# Substitutions in a minibinder against a DUF5071 domain-containing protein

The target was a DUF5071 domain-containing protein from Eubacteriales.

Target sequence: MADITEIMDMLDWHMSSEIQAEGISLARNIETIIPFIQPLTPKYNKNVWENCAVIISERSDKEIKPHLPKVLEWLQDMNWPGAFCILDRLKNYSDKNSVLSAISICIQKAKDCNDEIWEDNLLTLQRMLL

Starting binder sequence: MKVKYSIEEISPDRARLLDEDGKVIAYAERKERPDGSFYWVYRFLDESGEVYARYRADSHAELLDYLSARNGPIYPDL

Backbone model:
Amino acid sequence: MADITEIMDMLDWHMSSEIQAEGISLARNIETIIPFIQPLTPKYNKNVWENCAVIISERSDKEIKPHLPKVLEWLQDMNWPGAFCILDRLKNYSDKNSVLSAISICIQKAKDCNDEIWEDNLLTLQRMLL
Amino acid sequence: MKVKYSIEEISPDRARLLDEDGKVIAYAERKERPDGSFYWVYRFLDESGEVYARYRADSHAELLDYLSARNGPIYPDL
Repeated sequence: MADITEIMDMLDWHMSSEIQAEGISLARNIETIIPFIQPLTPKYNKNVWENCAVIISERSDKEIKPHLPKVLEWLQDMNWPGAFCILDRLKNYSDKNSVLSAISICIQKAKDCNDEIWEDNLLTLQRMLL
Repeated sequence: MKVKYSIEEISPDRARLLDEDGKVIAYAERKERPDGSFYWVYRFLDESGEVYARYRADSHAELLDYLSARNGPIYPDL
């Protein structure tokens, strides 16, 4: 069984597309999405973030739901790898009210930190869901 | 892929991103998080010298790796 460290090394975009694909396939055996939520784990450089976003996007709404506020931190910068993948996944979330509730939490955080760009990106997603 | 970028540090909290010809293509400002950690905001300039986009990185090394790896455009915010 590949451990999370081995999987993350395979997800680096410098790896061959074959190794990256194998890393994504192995990631399906990891029961929780927590290791793949990259704004929570800054010790991995952004080279793994796009593939991590793909892994998260494949998971069910139920698996994502407890982590929605943390996943929304990915929208702090739309140039971050995986940010558009996350945006698209959340646009397709079935229970819109759960996402809207998490967005409201994050909008308040963005205001408290004077993070106008994160706030604007969150408001844009909110409008897409309404 | 032979485009090499460099960082010109102006002060502990200000820097410039230069292309291989020495042209300033972004201004950088260090910011502090509530927990006391730091990050950099890079403000990228278009051909007319206007800021068109931003990128957040925890270090100059992260930004340089991102630029060399992606070799792609920096997109405006949503």

All structures and binding effects were computed rather than measured.

## A69V

The A69V mutant came out ahead in the prediction and became the best design so far. In the binder's helix, Ala69 had rested against target Trp13, whereas valine reached both Trp13 and His14, probably covering these rings more fully. Binder Asp65 also gained a hydrogen bond to target His14, and binder Asp58 a salt bridge to target Lys46.

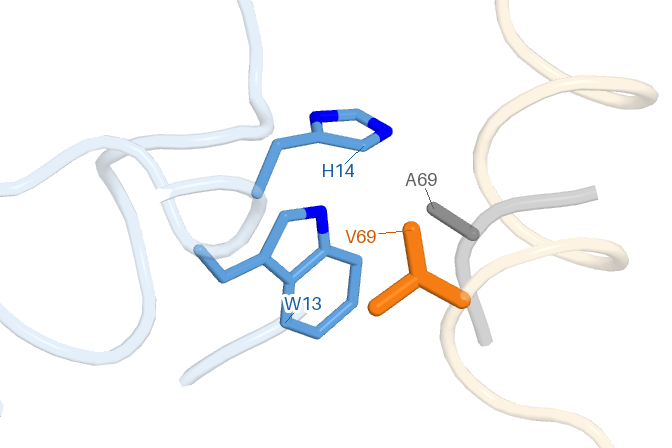
A69V, with the old side chain in gray, the new one in orange, and target Trp13 and His14 in blue. These views use one predicted model apiece and draw its polar contacts as dashes; the description keeps to bonds found in a majority of the models.

## R54M

R54M was predicted to be beneficial and was carried forward with A69V. At this position in the binder's fifth strand, both residues made a backbone hydrogen bond to target Asn79 and lay against target Ile117. Uncharged methionine may have suited that hydrophobic neighbor better. Elsewhere, binder Arg70 gained a salt bridge to target Glu50.

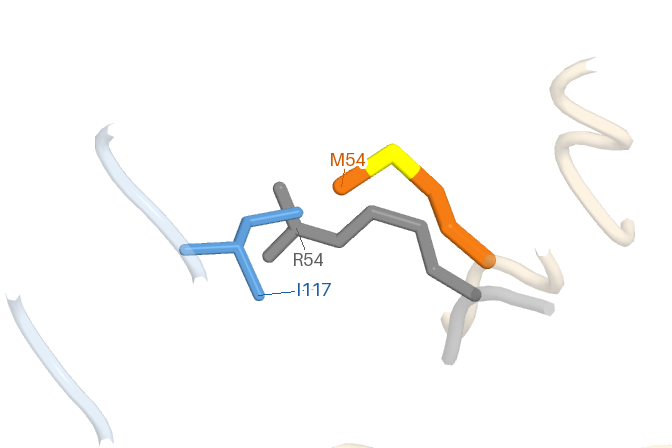
R54M beside target Ile117.

## R56Y + L78I

Predicted binding was far weaker with R56Y + L78I, and the mutant could not be placed reliably on the target. Arg56, in the binder's fifth strand, had touched and hydrogen-bonded to target Gln76, Asp77 and Trp80, and formed a salt bridge with Asp115. The binder's terminal Leu78 had nestled against target Met78, Phe84, Leu87 and Thr124. Tyrosine cannot form that salt bridge, but either substitution could have been responsible.

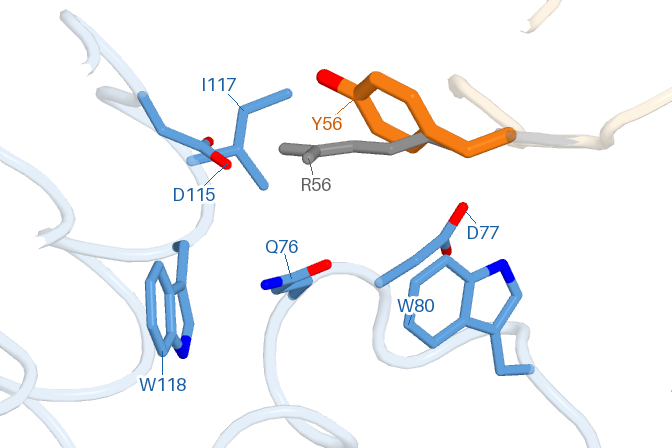
R56Y laid onto the earlier design's pose, with target Gln76, Asp77, Trp80 and Asp115.

## Y66T

Y66T made a poorer predicted binder than the best design so far. From the binder's helix, Tyr66 had contacted target Trp13 and Pro81 and hydrogen-bonded to the backbone of Asn79. Threonine, apparently too short to span this surface, kept only Trp13. Binder Arg70 took up a bond to that backbone but lost its salt bridge to target Glu50.

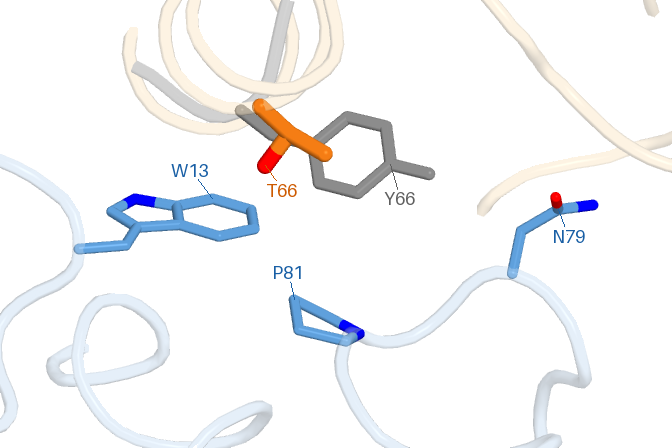
Y66T with target Trp13, Asn79 and Pro81.

## D77T

The D77T mutant came out behind in the prediction. Asp77, in the binder's terminal loop, had sat near the like-charged target Asp77, but had also touched target Met78 and hydrogen-bonded to its backbone. Threonine merely grazed target Ile117. Relieving the repulsion seemingly did not make up for the lost contacts.

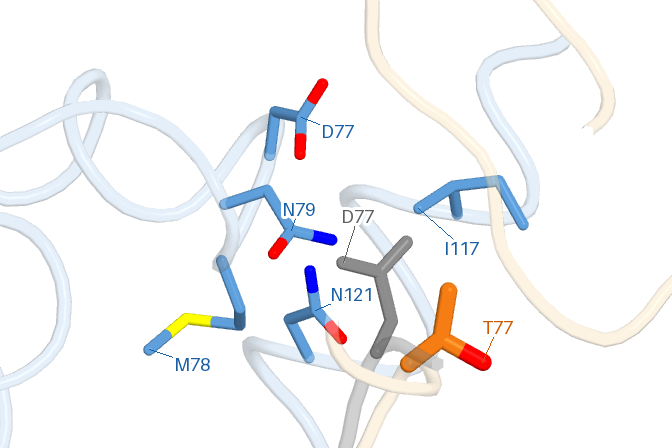
Binder substitution D77T with target Asp77, Met78 and Ile117.

## Y55F

Y55F was predicted to be strongly deleterious. In the binder's fifth strand, phenylalanine lay against target Asn79 and Trp80 just as Tyr55 had, so the contacts did not explain the drop. The two side chains differ only by a hydroxyl, suggesting that this group mattered in some other way.

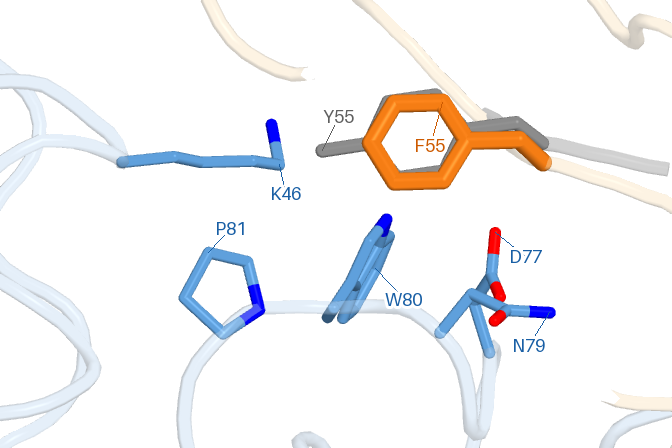
Y55F with target Lys46, Asp77, Asn79, Trp80 and Pro81.

## S68N + L78I

With S68N + L78I, the design fell far behind in the prediction. Ser68 in the binder's helix had only brushed target His14, and asparagine found no lasting partner. Binder Ile78 kept target Met78, Phe84 and Thr124 but exchanged Leu87 for Asn121. Isoleucine branches nearer the backbone and may have fitted less well, although its effect was not isolated.

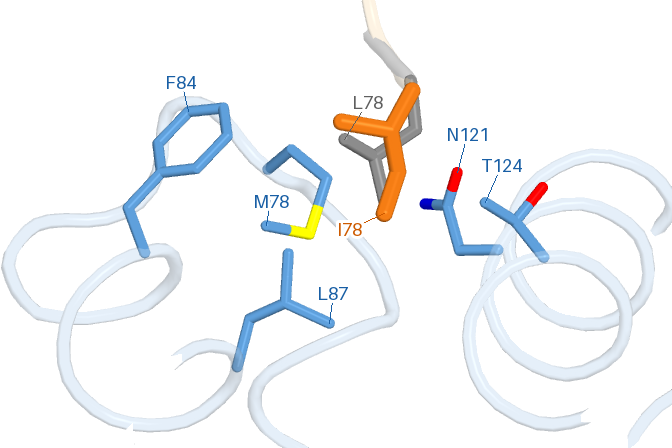
L78I among target Met78, Phe84, Leu87, Asn121 and Thr124.

## Y55T + D77S

Combining Y55T + D77S gave a much poorer predicted binder with no dependable bound structure. The binder lost both the ring that had met target Asn79 and Trp80 and the aspartate that had engaged target Met78. Small polar side chains probably left these surfaces uncovered, but their separate effects were unknown.

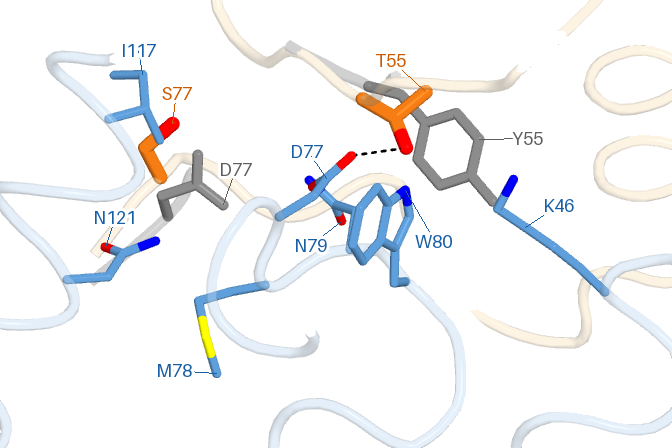
Y55T + D77S with target Asp77, Met78, Asn79, Trp80 and Ile117.

## I74S

Predicted binding weakened with I74S. In the binder's terminal loop, Ile74 had leaned on target Asn79, while serine made a backbone hydrogen bond to it instead. Binder Tyr66 also lost its bond to the target Asn79 backbone and its contact with Pro81, so the isoleucine's bulk may have helped organize its neighbors.

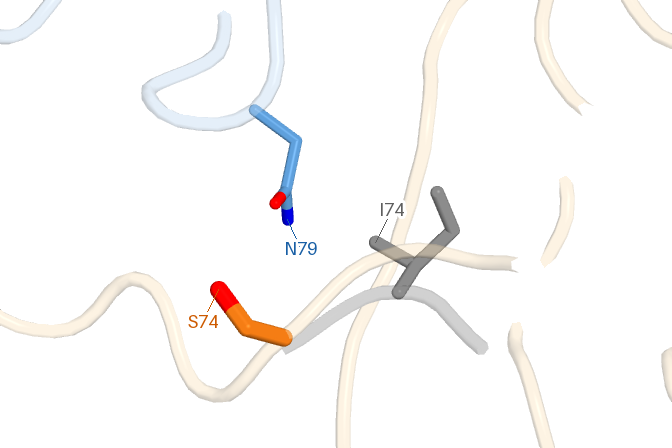
I74S beside target Asn79.

## Y66Q + I74S

The Y66Q + I74S mutant came out far behind in the prediction, and its placement was uncertain. Binder Tyr66 and Ile74 had both engaged target Asn79. Since I74S alone had cost less, replacing the aromatic ring with flexible glutamine probably added to the damage.

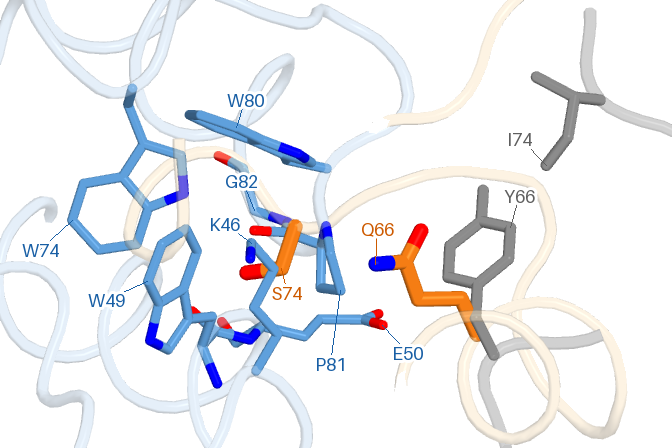
Y66Q + I74S laid onto the earlier design's pose, with target Lys46, Trp49, Glu50, Trp80 and Pro81.

## V69A

V69A, a return to the starting residue, was predicted to be highly deleterious. Binder Val69 had covered target Trp13 and His14, and with alanine no reliable complex emerged. The direction agreed with the earlier benefit of valine, though the contacts did not explain why the loss exceeded that gain.

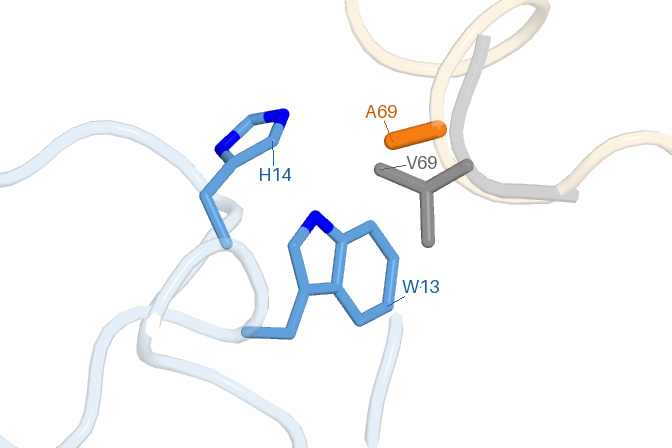
V69A beside target Trp13 and His14.

## V69G

For V69G, predicted binding was much weaker than for the best design so far, and the binding mode was unresolved. Glycine left the binder no side chain here for target Trp13 and His14, and it also tends to destabilize helices. Both effects could have contributed.

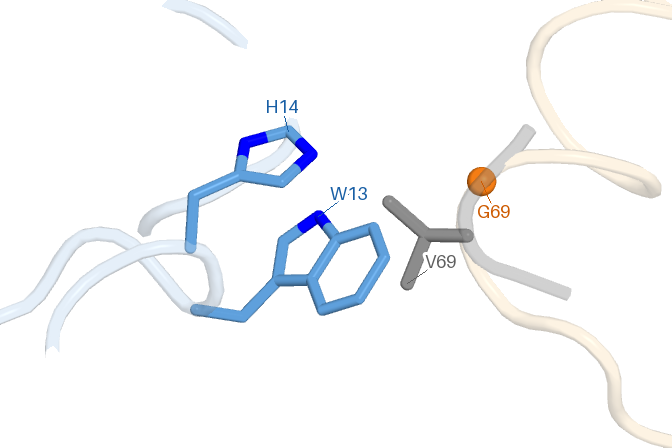
V69G beside target Trp13 and His14.

## D65Q

D65Q produced a far poorer predicted binder that lacked a trustworthy position on the target. Asp65 in the binder's helix had hydrogen-bonded to target Trp13 and His14. Glutamine can also form hydrogen bonds, but it is longer and neutral, and presumably could not reproduce that arrangement.

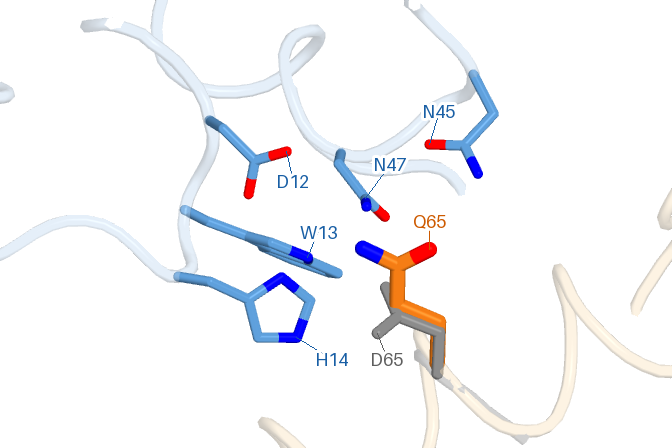
D65Q laid onto the earlier design's pose, with target Asp12, Trp13, His14, Asn45 and Asn47.

## Y55F + R56Y

The prediction put Y55F + R56Y far behind, without a credible complex. These adjacent binder strand positions had both contacted target Trp80, and Arg56 had paired with target Asp115. Y55F had been very costly alone, so the share due to R56Y remained unclear.

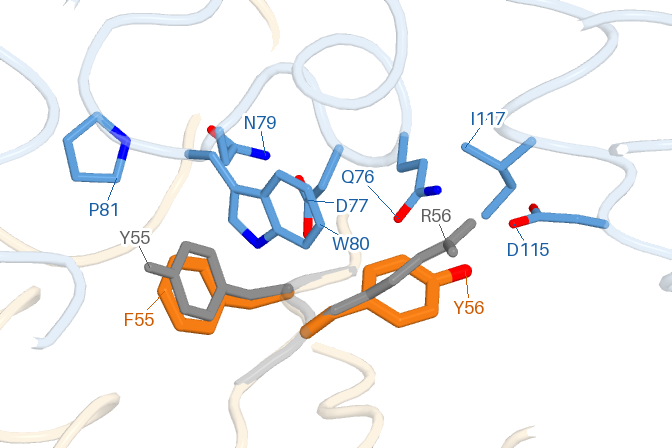
Y55F + R56Y laid onto the earlier design's pose, with target Gln76, Asp77, Asn79, Trp80 and Asp115.

## D65E

D65E was predicted to be deleterious. The binder's longer glutamate gave up the hydrogen bonds to target Trp13 and His14, instead resting on His14 and bonding to Asn47. Binder Asp58 also lost its salt bridge to target Lys46. Glutamate cost less than glutamine had, suggesting that both negative charge and short reach mattered here.

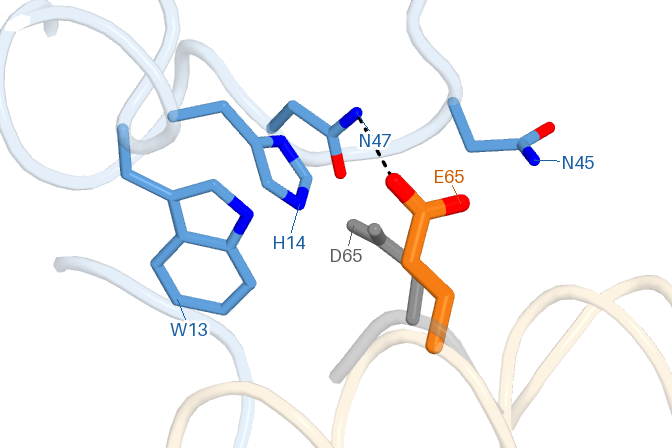
D65E with target Trp13, His14, Asn45 and Asn47.

## E62S

With E62S, predicted binding was far weaker, and no bound arrangement could be trusted. Glu62 in the binder's helix had lain along target Lys46 and formed a salt bridge with it. Serine has neither the length nor the charge for that role, which probably accounted for the loss.

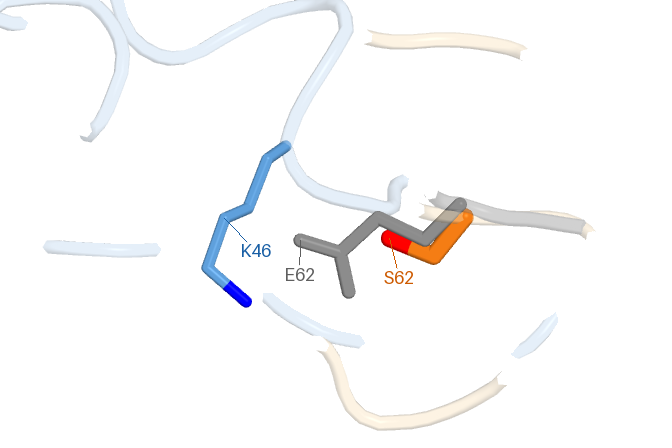
E62S laid onto the earlier design's pose, with target Lys46.

## Y55V + E62Q

The Y55V + E62Q mutant was a much poorer predicted binder, with its orientation left in doubt. Valine removed the binder's ring beside target Asn79 and Trp80, while glutamine removed the charge facing target Lys46. Because the substitutions came together, they did not show whether neutralizing binder Glu62 was harmful by itself.

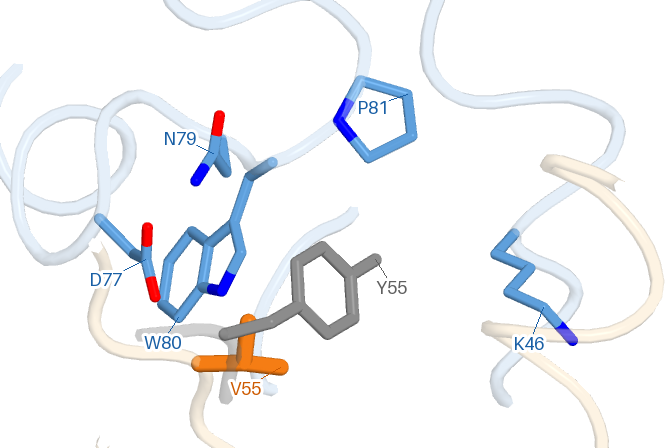
Y55V with target Lys46, Asp77, Asn79, Trp80 and Pro81.

## L78E

L78E came out far behind in the prediction. Binder Leu78 had occupied the largely hydrophobic patch of target Met78, Phe84, Leu87 and Thr124, whereas glutamate made no persistent contact with the target. Burying a charge among nonpolar groups is costly, which likely kept it away.

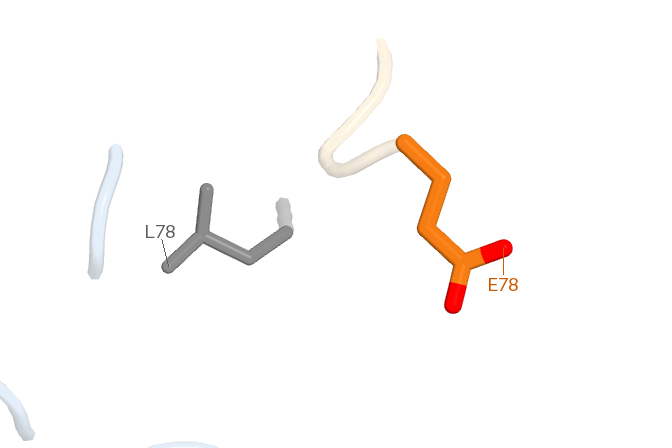
L78E, with the old binder laid onto the new pose and no target residue close enough to be drawn.

## P73I + D77L

Predicted binding was far stronger with P73I + D77L, and both loop substitutions were kept. Neither proline nor isoleucine at binder position 73 made steady contact with the target. Binder Leu77 gave up the aspartate's contacts with target Met78, but removed the like charge near target Asp77 and settled against target Ile117. Binder Tyr66 gained a further hydrogen bond to target Asn79, and binder Tyr75 reached target Phe84, although some contacts lapsed, including that of binder Val69 with target His14.

D77T had removed the same charge without benefit, so leucine's hydrophobic reach was a plausible advantage. However, replacing the rigid proline could have reshaped the loop, and neither substitution was tested alone.

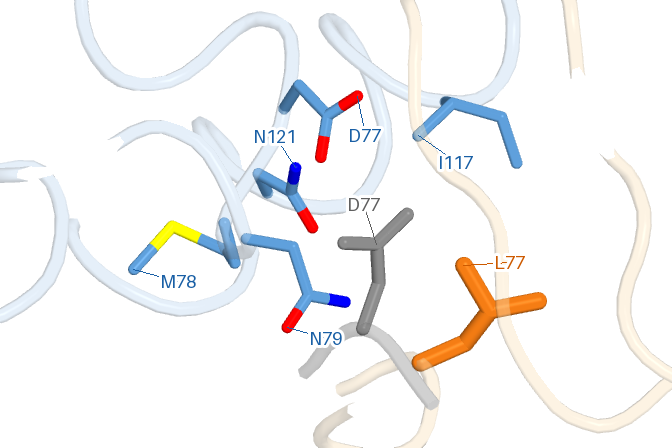
Binder substitution D77L with target Asp77, Met78 and Ile117.

## A69V + R54M + P73I + D77L

The best design overall carried A69V + R54M + P73I + D77L. It came out far ahead of the starting binder in the prediction, and its interface was modelled with confidence.

Final binder sequence: MKVKYSIEEISPDRARLLDEDGKVIAYAERKERPDGSFYWVYRFLDESGEVYAMYRADSHAELLDYLSVRNGIIYPLL

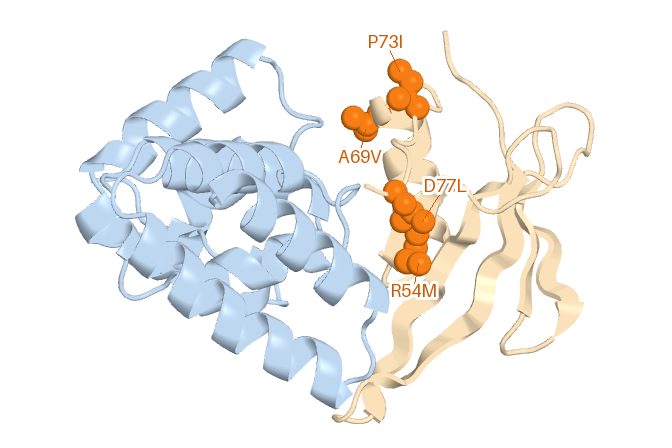
The final complex, with the target in pale blue, the binder in pale orange, and side chains that differ from the start as orange spheres.

## What this target wants from a binder

The predictions favored a binder that surrounded the target loop from Asp77 to Pro81, especially Asn79 and Trp80. The binder's strand did so with hydrophobic Met54 against target Ile117, Tyr55 with its hydroxyl intact, and positively charged Arg56 paired with target Asp115, although Arg56 was never replaced alone. The binder's aromatic Tyr66, bulky Ile74 and the backbone of Tyr75 also gathered around target Asn79.

Along the binder's helix, the preferred residues were acidic Glu62 opposite target Lys46, short acidic Asp65 beside target His14, and nonpolar Val69 on target Trp13. At the binder's tail, the predictions favored Leu78 against target Met78 and Phe84, and Leu77, introduced together with Ile73, against target Ile117.

The changes to avoid were shrinking the side chains that carried these contacts and placing a charge at the hydrophobic patch. Even conservative substitutions such as Y55F and D65E weakened predicted binding, while every predicted gain came from nonpolar substitutions that left the binder's Tyr55, Arg56, Glu62, Asp65 and Tyr66 in place.